# Side-chain swaps at the interface of a minibinder and a MazF family protein

The target was a protein annotated as a MazF family transcriptional regulator, from a family best known for the toxins of bacterial toxin–antitoxin systems.

Target sequence: MSEDTEVRRGDVVIVRLDPAEGHEMKKTRPAVVVQNDVGNKNASTTIVAPATGTYRGYPFEVLVEAAKSPFEKDSSIRLDQVRVVSIEKRIHSVLGSLDTETMEAVDEALKLSLGLD

Starting minibinder, 75 residues: SEIEEKAAFFTDEERREKLRQLAELGKLSANSAYKIVQLGFAMTKEQALEFLTDLASPSILEVVEKAIEIVFSES

In silico complex, binder last:
């Protein structure tokens, strides 16, 4: 059994986002797994929210300090940019997991972004 | 309209029609309806139910469940 393709909700991963369309974030970059673990265990795809170094201050963004997270630098998680990705083909590595408090902020930003609040 | 502006981002009529049907539910913004269609077409019905209903607040849950039924229905 290989451990290198398993992901859990709250994991910070390196994901290949190319090709992308329109205003979708591109490149290979850090992202946060936001799909629940029943889905992560049972499906070939997961859902990720990509991160970038630029924080714009919108409520659907979550700013995370590098010192308190697996990110190598301070990162803005973009909950307006969530994408479904193949675990096997697009996720290159798992850097670690976000803490509970950060994931609570992620959940609130997701609800806002998707109109689920 | 805001719905037709979002519909124009889809290249296929099936996604556009689903978006219009979601708009008729009356409690989803155009942006939310667009996102639900976009995500739903990339996942199974089981994934969509698990992801979206787990996130939805009680006040909008029935609308979200109806939206998922619409996205995964055959026309």
């Amino acid at each position: 059994m290989s451990e290198d393709t398993e992901v859990r909700r709250g994991d910070v991963v390196i994901v290949r986002l190319d090709p992308a369309e329109g205003h979708e974030m591109k490149k290979t970059r850090p992202a946060v797994v936001v799909q629940n673990d029943v889905g992560n265990k049972n499906a070939s795809t997961t859902i990720v929210a990509p991160a970038t170094g630029t924080y714009r201050g919108y409520p659907f963004e979550v700013l995370v300090e590098a010192a308190k997270s697996p990110f190598e630098k301070d990162s803005s998680i973009r909950l307006d940019q969530v994408r479904v990705v193949s675990i096997e083909k697009r996720i290159h590595s798992v850097l670690g997991s976000l803490d509970t408090e950060t994931m609570e902020a992620v959940d609130e930003a997701l609800k806002l972004s998707l109109g689920l609040d | 309209s805001e719905i037709e502006e979002k519909a124009a981002f889809f290249t296929d009529e099936e996604r556009r029609e689903k978006l219009r049907q979601l708009a008729e539910l009356g409690k989803l913004s155009a942006n939310s309806a667009y996102k639900i269609v976009q995500l739903g077409f990339a996942m199974t019905k089981e994934q969509a139910l698990e992801f979206l209903t787990d996130l939805a607040s009680p006040s909008i849950l029935e609308v979200v469940e109806k939206a998922i039924e619409i996205v995964f229905s055959e026309s």

The site on the target combined nonpolar strand and loop residues (I47, V82 and V84), a largely polar stretch around Q35 and N36, and a helix bearing L110, K111 and L114 that led into the tail G115–D117. The binder faced it mainly through helices 3 and 4 and the loop into helix 5. All structures were computed, and every binding outcome was judged from these models, not measured. Each candidate was made from the current lead, the best design up to that point, and compared with it.

## Side chains facing target L116

The first candidate carried V64L in binder helix 5, where valine only grazed target L116. Its predicted affinity was lower than that of the starting design, which remained the lead. No reliable pose was obtained, although the longer leucine may have fitted poorly in the space available to valine.

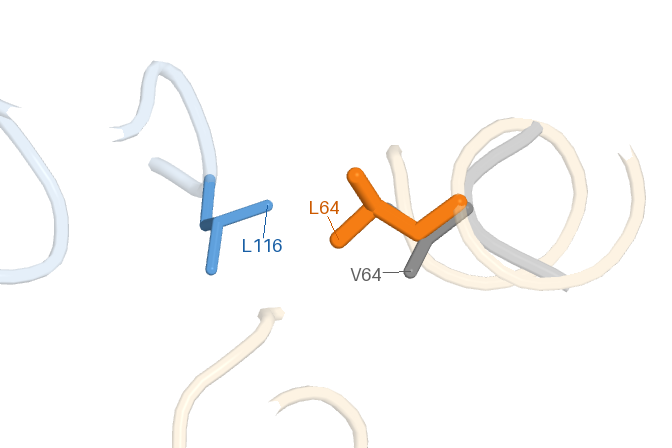
V64L is overlaid on the lead's pose near target L116, with the old side chain gray, the new one orange and target residues blue. In every panel, a dashed line is a polar contact in that particular model; a bond that most other predictions lack is treated as absent in the text.

The swap L52K replaced a helix 4 leucine in marginal contact with target L114 and L116. It impaired predicted binding and was set aside. The binder could not be placed with confidence, but a charge beside these leucines would plausibly be costly to shield from water.

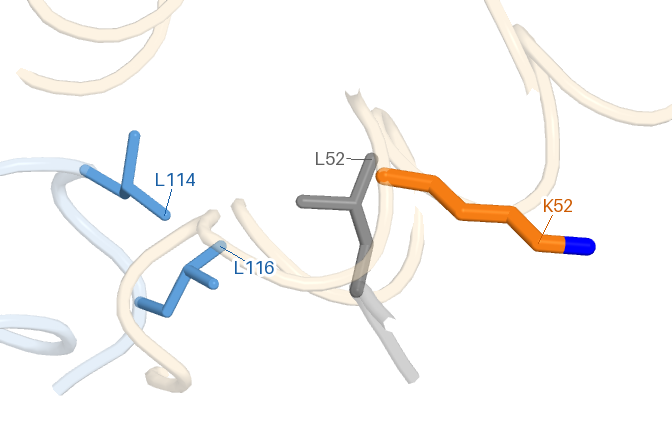
L52K is superimposed on the lead's pose beside target L114 and L116.

## The polar edge, the V82 patch and the tail

In helix 4, E50H replaced a glutamate that rested against target N36 and V38. This form was predicted to perform far better and became the current lead. Histidine itself only brushed N36, while elsewhere binder K35 gained a hydrogen bond to target S113 and binder M43 met target V84. Since position 50 now touched less, the benefit may have come from removing an unfavorable negative charge or from a small resettling of the binder.

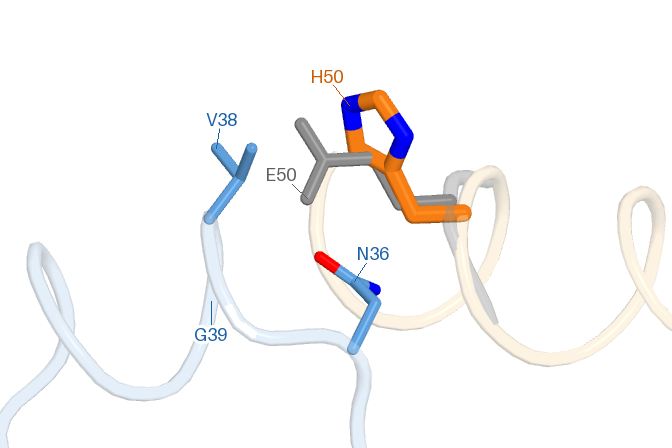
E50H is shown with target N36, V38 and G39.

The helix 3 swap K35Y removed a lysine that hydrogen-bonded to target S113, including its backbone, and lay against target L114. Carrying it, the binder was expected to attach far less firmly, and lysine was kept. The pose was uncertain. A rigid ring was probably a poor substitute for a flexible chain that offered both a nonpolar stem and a charged tip.

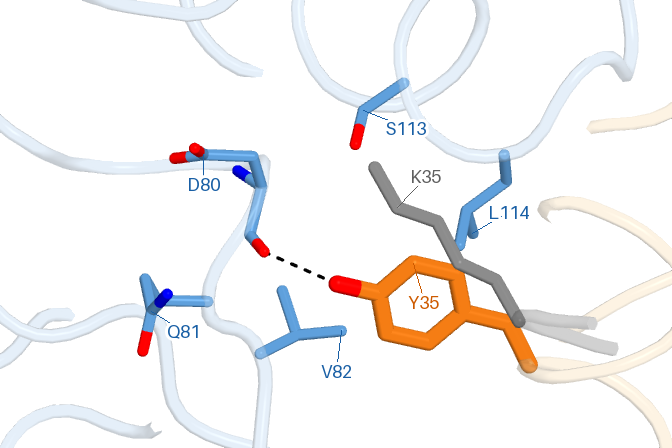
K35Y is shown among target D80, Q81, V82, S113 and L114.

The next candidate introduced I60K in helix 5, where isoleucine leaned on target L116. Computed affinity was higher, and the swap was carried forward with E50H. Lysine preserved the L116 contact and added hydrogen bonds to the backbone of target G115 and D117, suggesting that its stem replaced the isoleucine packing while its amine suited the acidic end of the chain.

Neighboring contacts also shifted. Binder L28 reached target G115, and binder S32 moved a backbone-directed hydrogen bond from target L114 to S113 while settling against L114. Binder K35 lost a hydrogen bond to target S113, and binder F51 lost contact with target L114.

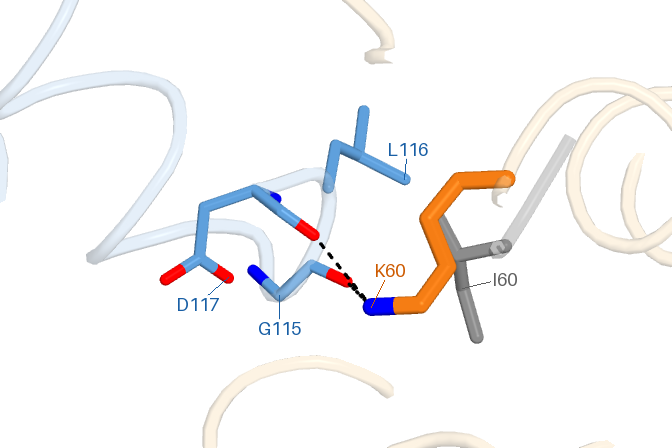
I60K is shown beside target G115, L116 and D117.

The swap H50N exchanged the histidine that lightly touched target N36. It had essentially no effect on predicted binding, so the current lead kept histidine. Asparagine formed a hydrogen bond to N36, while binder L52 lost its packing against target L116. These changes may have offset each other, or the new bond may have been worth little more than the bonds to water it replaced.

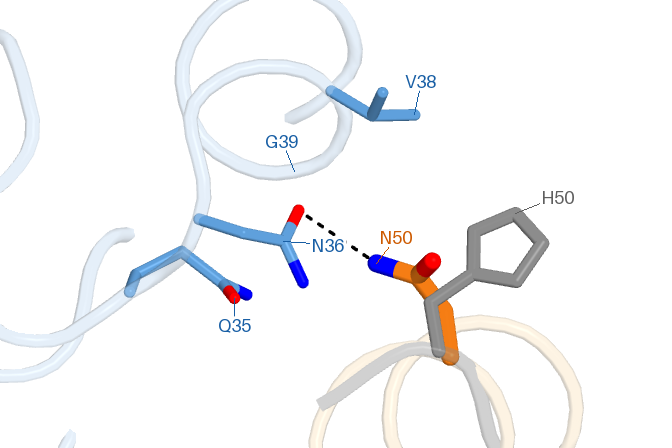
H50N is shown with target Q35, N36, V38 and G39.

In helix 3, L39Y altered a leucine seated on target V82. This form performed far worse than the current lead in the prediction and was dropped. Its contacts could not be assigned reliably. The nonpolar patch probably matched leucine closely and had little room for a larger ring with a hydroxyl group.

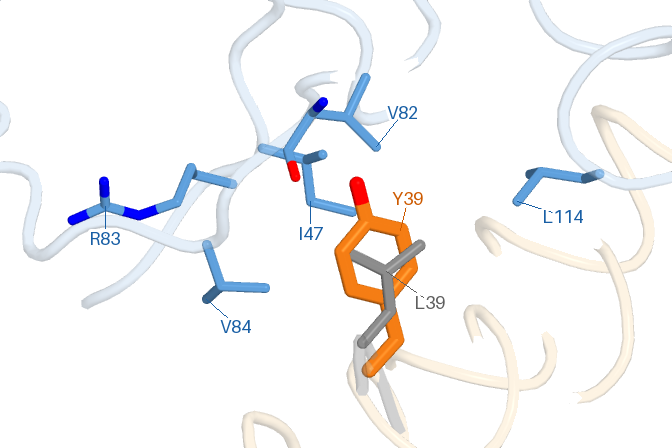
L39Y is overlaid on the lead's pose among target I47, V82, V84 and L114.

## Binder helix 4 and its surroundings

One candidate combined L55E, at a helix 4 leucine lying against target L110 and K111, with V64M, at the helix 5 valine that now packed against target L116. With both swaps, the binder was expected to attach far less firmly, and neither was kept. No dependable pose emerged. A carboxylate beside L110 could have been costly despite the nearby K111, but its effect could not be separated from that of lengthening residue 64.

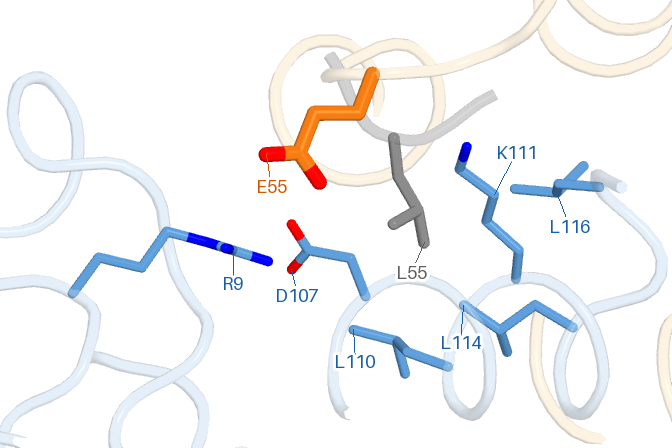
L55E is superimposed on the lead's pose near target D107, L110, K111, L114 and L116.

The swap D54S shortened a helix 4 aspartate that made only glancing contact with target N36. Predicted affinity was far lower, and aspartate stayed. Serine had no persistent partner on the target, and binder L28 lost its contact with target G115. These small changes did not explain the size of the drop.

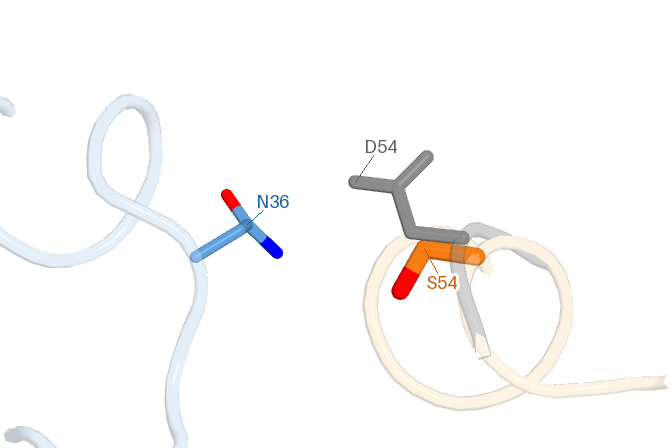
D54S is shown beside target N36.

A56L and S57G were introduced together in the loop after helix 4. Binder A56 had rested on target L116, while S57 had made a backbone-to-backbone hydrogen bond with L116 and further bonds to the backbone of target L116 and D117. The pair greatly impaired predicted binding and was discarded. The models gave no trustworthy placement. Glycine would remove the serine hydroxyl and loosen the loop, and leucine could crowd the target's tail, so either swap might have been responsible.

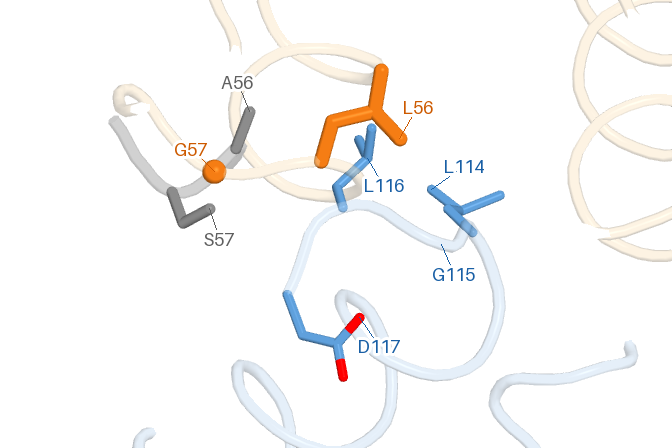
A56L and S57G are overlaid on the lead's pose along target L114, G115, L116 and D117.

Another candidate paired H50T, at the histidine skimming target N36, with L55W, at the leucine contacting target L110 and K111. It was computed to perform far worse than the current lead, which was retained. Its binding arrangement was unresolved. The bulky indole may have crowded the target helix, or the β-branched threonine may have strained binder helix 4, but neither swap was examined alone.

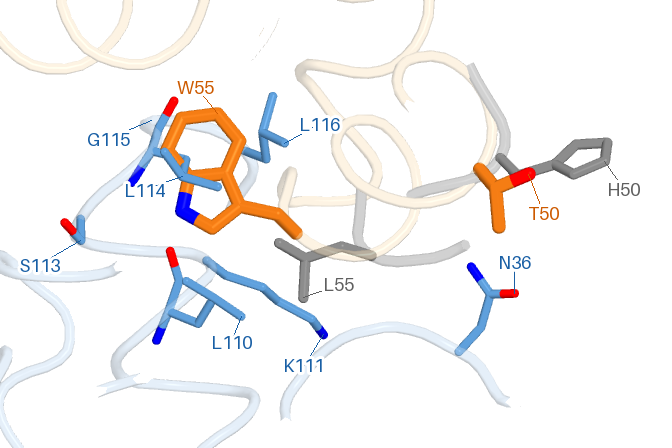
H50T and L55W are superimposed on the lead's pose with target N36, L110, K111, L114 and L116.

F9Q, at a helix 1 phenylalanine lying against target H23, was then combined with H50N, at the histidine bordering target N36. Carrying both, the binder was predicted to attach more firmly, and it became the current lead. Glutamine kept the H23 contact, and asparagine hydrogen-bonded to N36. Binder L39 also gained packing against target L114, as did binder D54 against N36.

Because H50N alone had been neutral in the same background, the gain appeared to require F9Q, either by itself or in concert with asparagine. A polar side chain may have suited the surroundings of target H23 better than an aromatic ring.

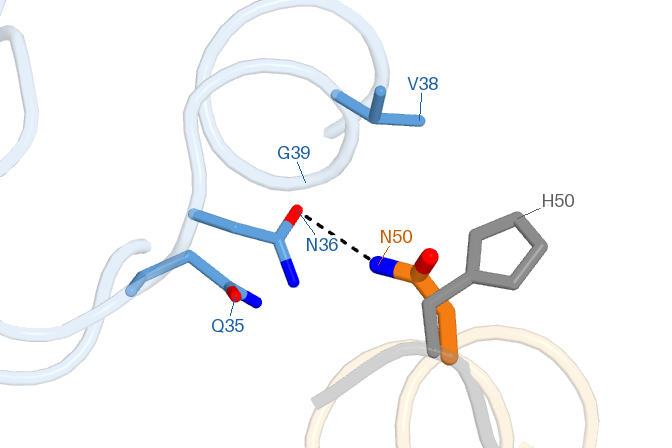
H50N is shown near target Q35, N36, V38 and G39.

## The nonpolar center and its rim

The swap L39P replaced the helix 3 leucine that now bridged target V82 and L114. Modelled affinity was far lower, and leucine was retained. No credible pose was found. Proline lacks the backbone NH used in helical hydrogen bonding, so it probably distorted the helix as well as giving up the close fit suggested by the earlier tyrosine swap.

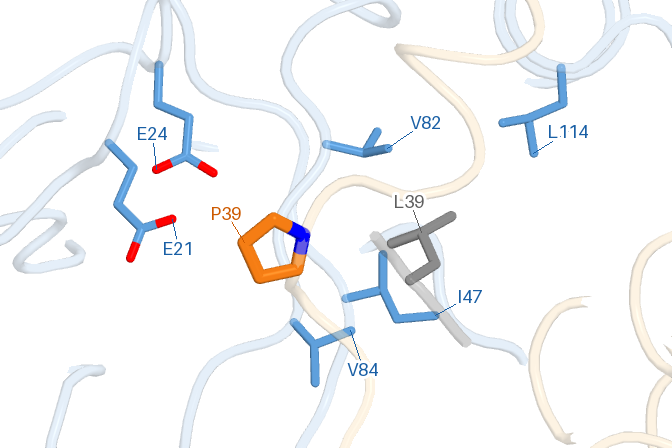
L39P is overlaid on the lead's pose near target I47, V82, V84 and L114.

F51Y and D54N were made together in helix 4, where phenylalanine sat against target Q35 and I47 and aspartate against target N36. The pair severely impaired predicted binding and was not adopted. The new contacts were uncertain. Tyrosine may have buried a hydroxyl beside I47, while asparagine, like serine before it, removed the charge at position 54. The share due to each swap remained unknown.

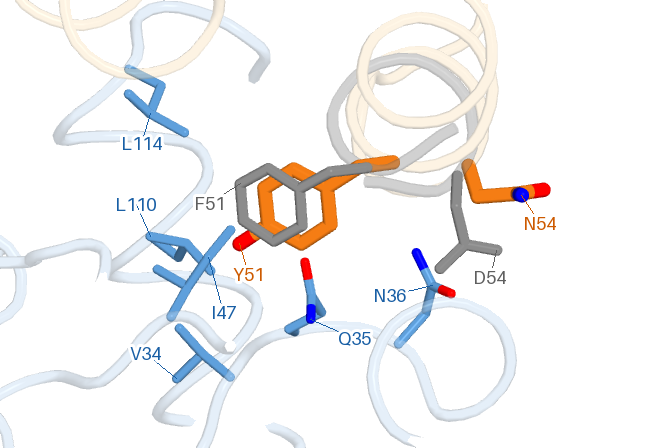
F51Y and D54N are shown with target Q35, N36, I47, L110 and L114.

The next candidate joined Q9T, at the glutamine touching target H23, with M43F, at a loop methionine resting on target I47. This form was predicted to fare far worse than the current lead, and both swaps were dropped. It could not be positioned reliably. Phenylalanine may have been too rigid for a surface to which methionine could adapt, although a cost from threonine in helix 1 was also possible.

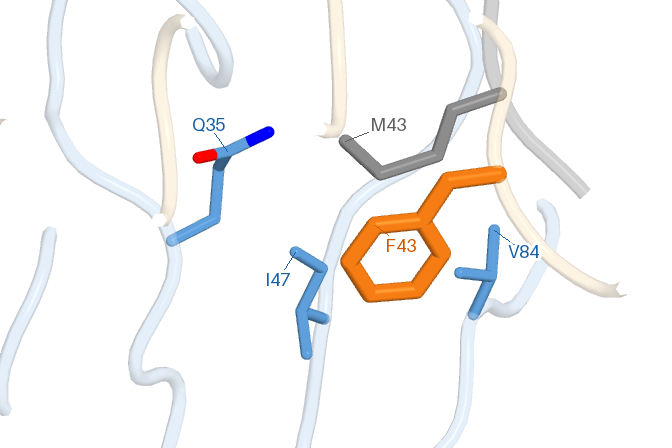
M43F is shown beside target Q35, I47 and V84.

L55R changed only the leucine that lay across target L110 and K111. With arginine there, the binder was expected to hold far less firmly, and the lead was unchanged. The models did not settle on a convincing pose. Arginine probably brought charge into a nonpolar contact, close to the like charge of K111. The earlier glutamate and tryptophan pairs were also consistent with a preference for a medium-sized nonpolar residue.

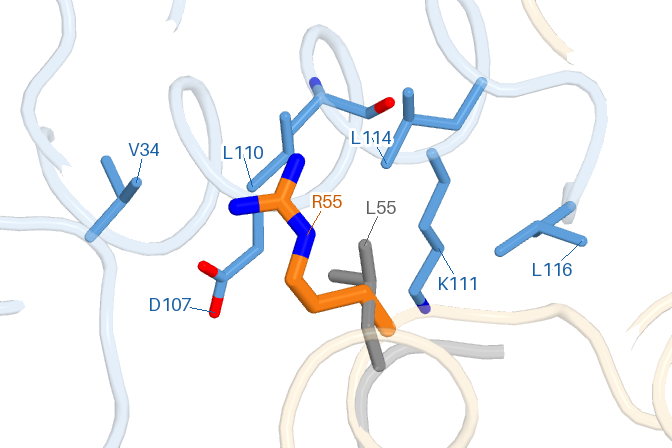
L55R is superimposed on the lead's pose among target D107, L110, K111, L114 and L116.

K35Y was examined again in the current lead, where lysine now hydrogen-bonded to the backbone of target D80 and lay along target V82 and L114. Predicted affinity was lower, so lysine again stayed. Tyrosine retained the D80 backbone bond and the L114 contact, but leaned on D80 in place of V82. Losing the V82 packing, or the positive charge near an acidic residue, may have accounted for the decline.

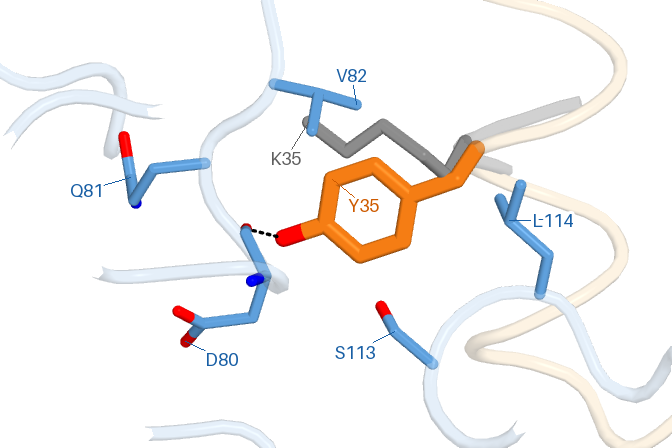
K35Y is shown with target D80, Q81, V82, S113 and L114.

In helix 4, Q47Y replaced a glutamine in slight contact with target A43. The swap strongly impaired predicted binding and was not kept. Tyrosine packed against target G39 and A43. Elsewhere, binder S32 gained a hydrogen bond to the backbone of target L114 and binder L55 reached target L116, whereas binder L28 and D54 lost their packing on target G115 and N36, respectively. The ring may have nudged the binder into a less favorable position despite the added local contact.

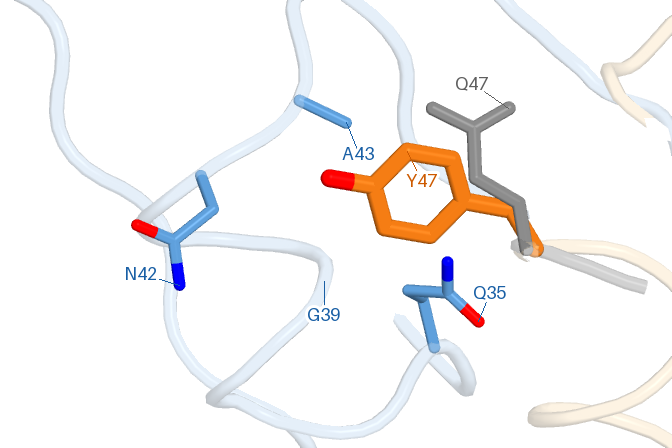
Q47Y is shown near target Q35, G39, N42 and A43.

## The interface as a whole

The best design of the series differed from the start by F9Q, E50N and I60K. Its predicted binding was far better than that of the starting design, and its interface was modelled with confidence.

Final sequence: SEIEEKAAQFTDEERREKLRQLAELGKLSANSAYKIVQLGFAMTKEQALNFLTDLASPSKLEVVEKAIEIVFSES

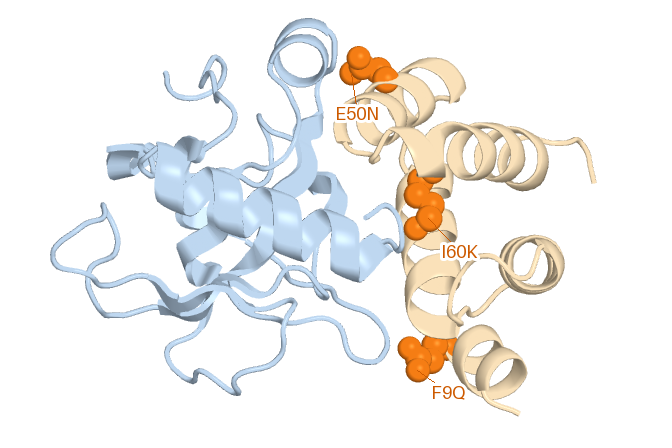
The final complex is shown with the target pale blue, the binder pale orange and the side chains that differ from the start as orange spheres.

The predictions favored a closely fitted nonpolar center, with binder L39 on target V82 and L114, A42 on target V84, M43 and F51 on target I47, and L55 on target L110 and K111. Single swaps supported leucine at 39 and 55, whereas the evidence for M43 and F51 came only from pairs, and A42 was never varied. Near the target's tail, the models favored keeping binder L52, V64 and the A56–S57 loop, with S32, S57 and K60 hydrogen-bonding to the target backbone. Lysine, which can both pack and donate hydrogen bonds, was preferred to tyrosine at binder position 35 and to isoleucine at 60.

At the polar edge, the predictions favored histidine or asparagine over glutamate at binder position 50, aspartate at 54, and glutamine at 9 in combination with N50. They disfavored tyrosine at 35, 39 and 47, proline at 39, and charged replacements for the leucines at 52 and 55. An added contact did not guarantee better predicted binding, and a residue that scarcely touched the target was not necessarily safe to change.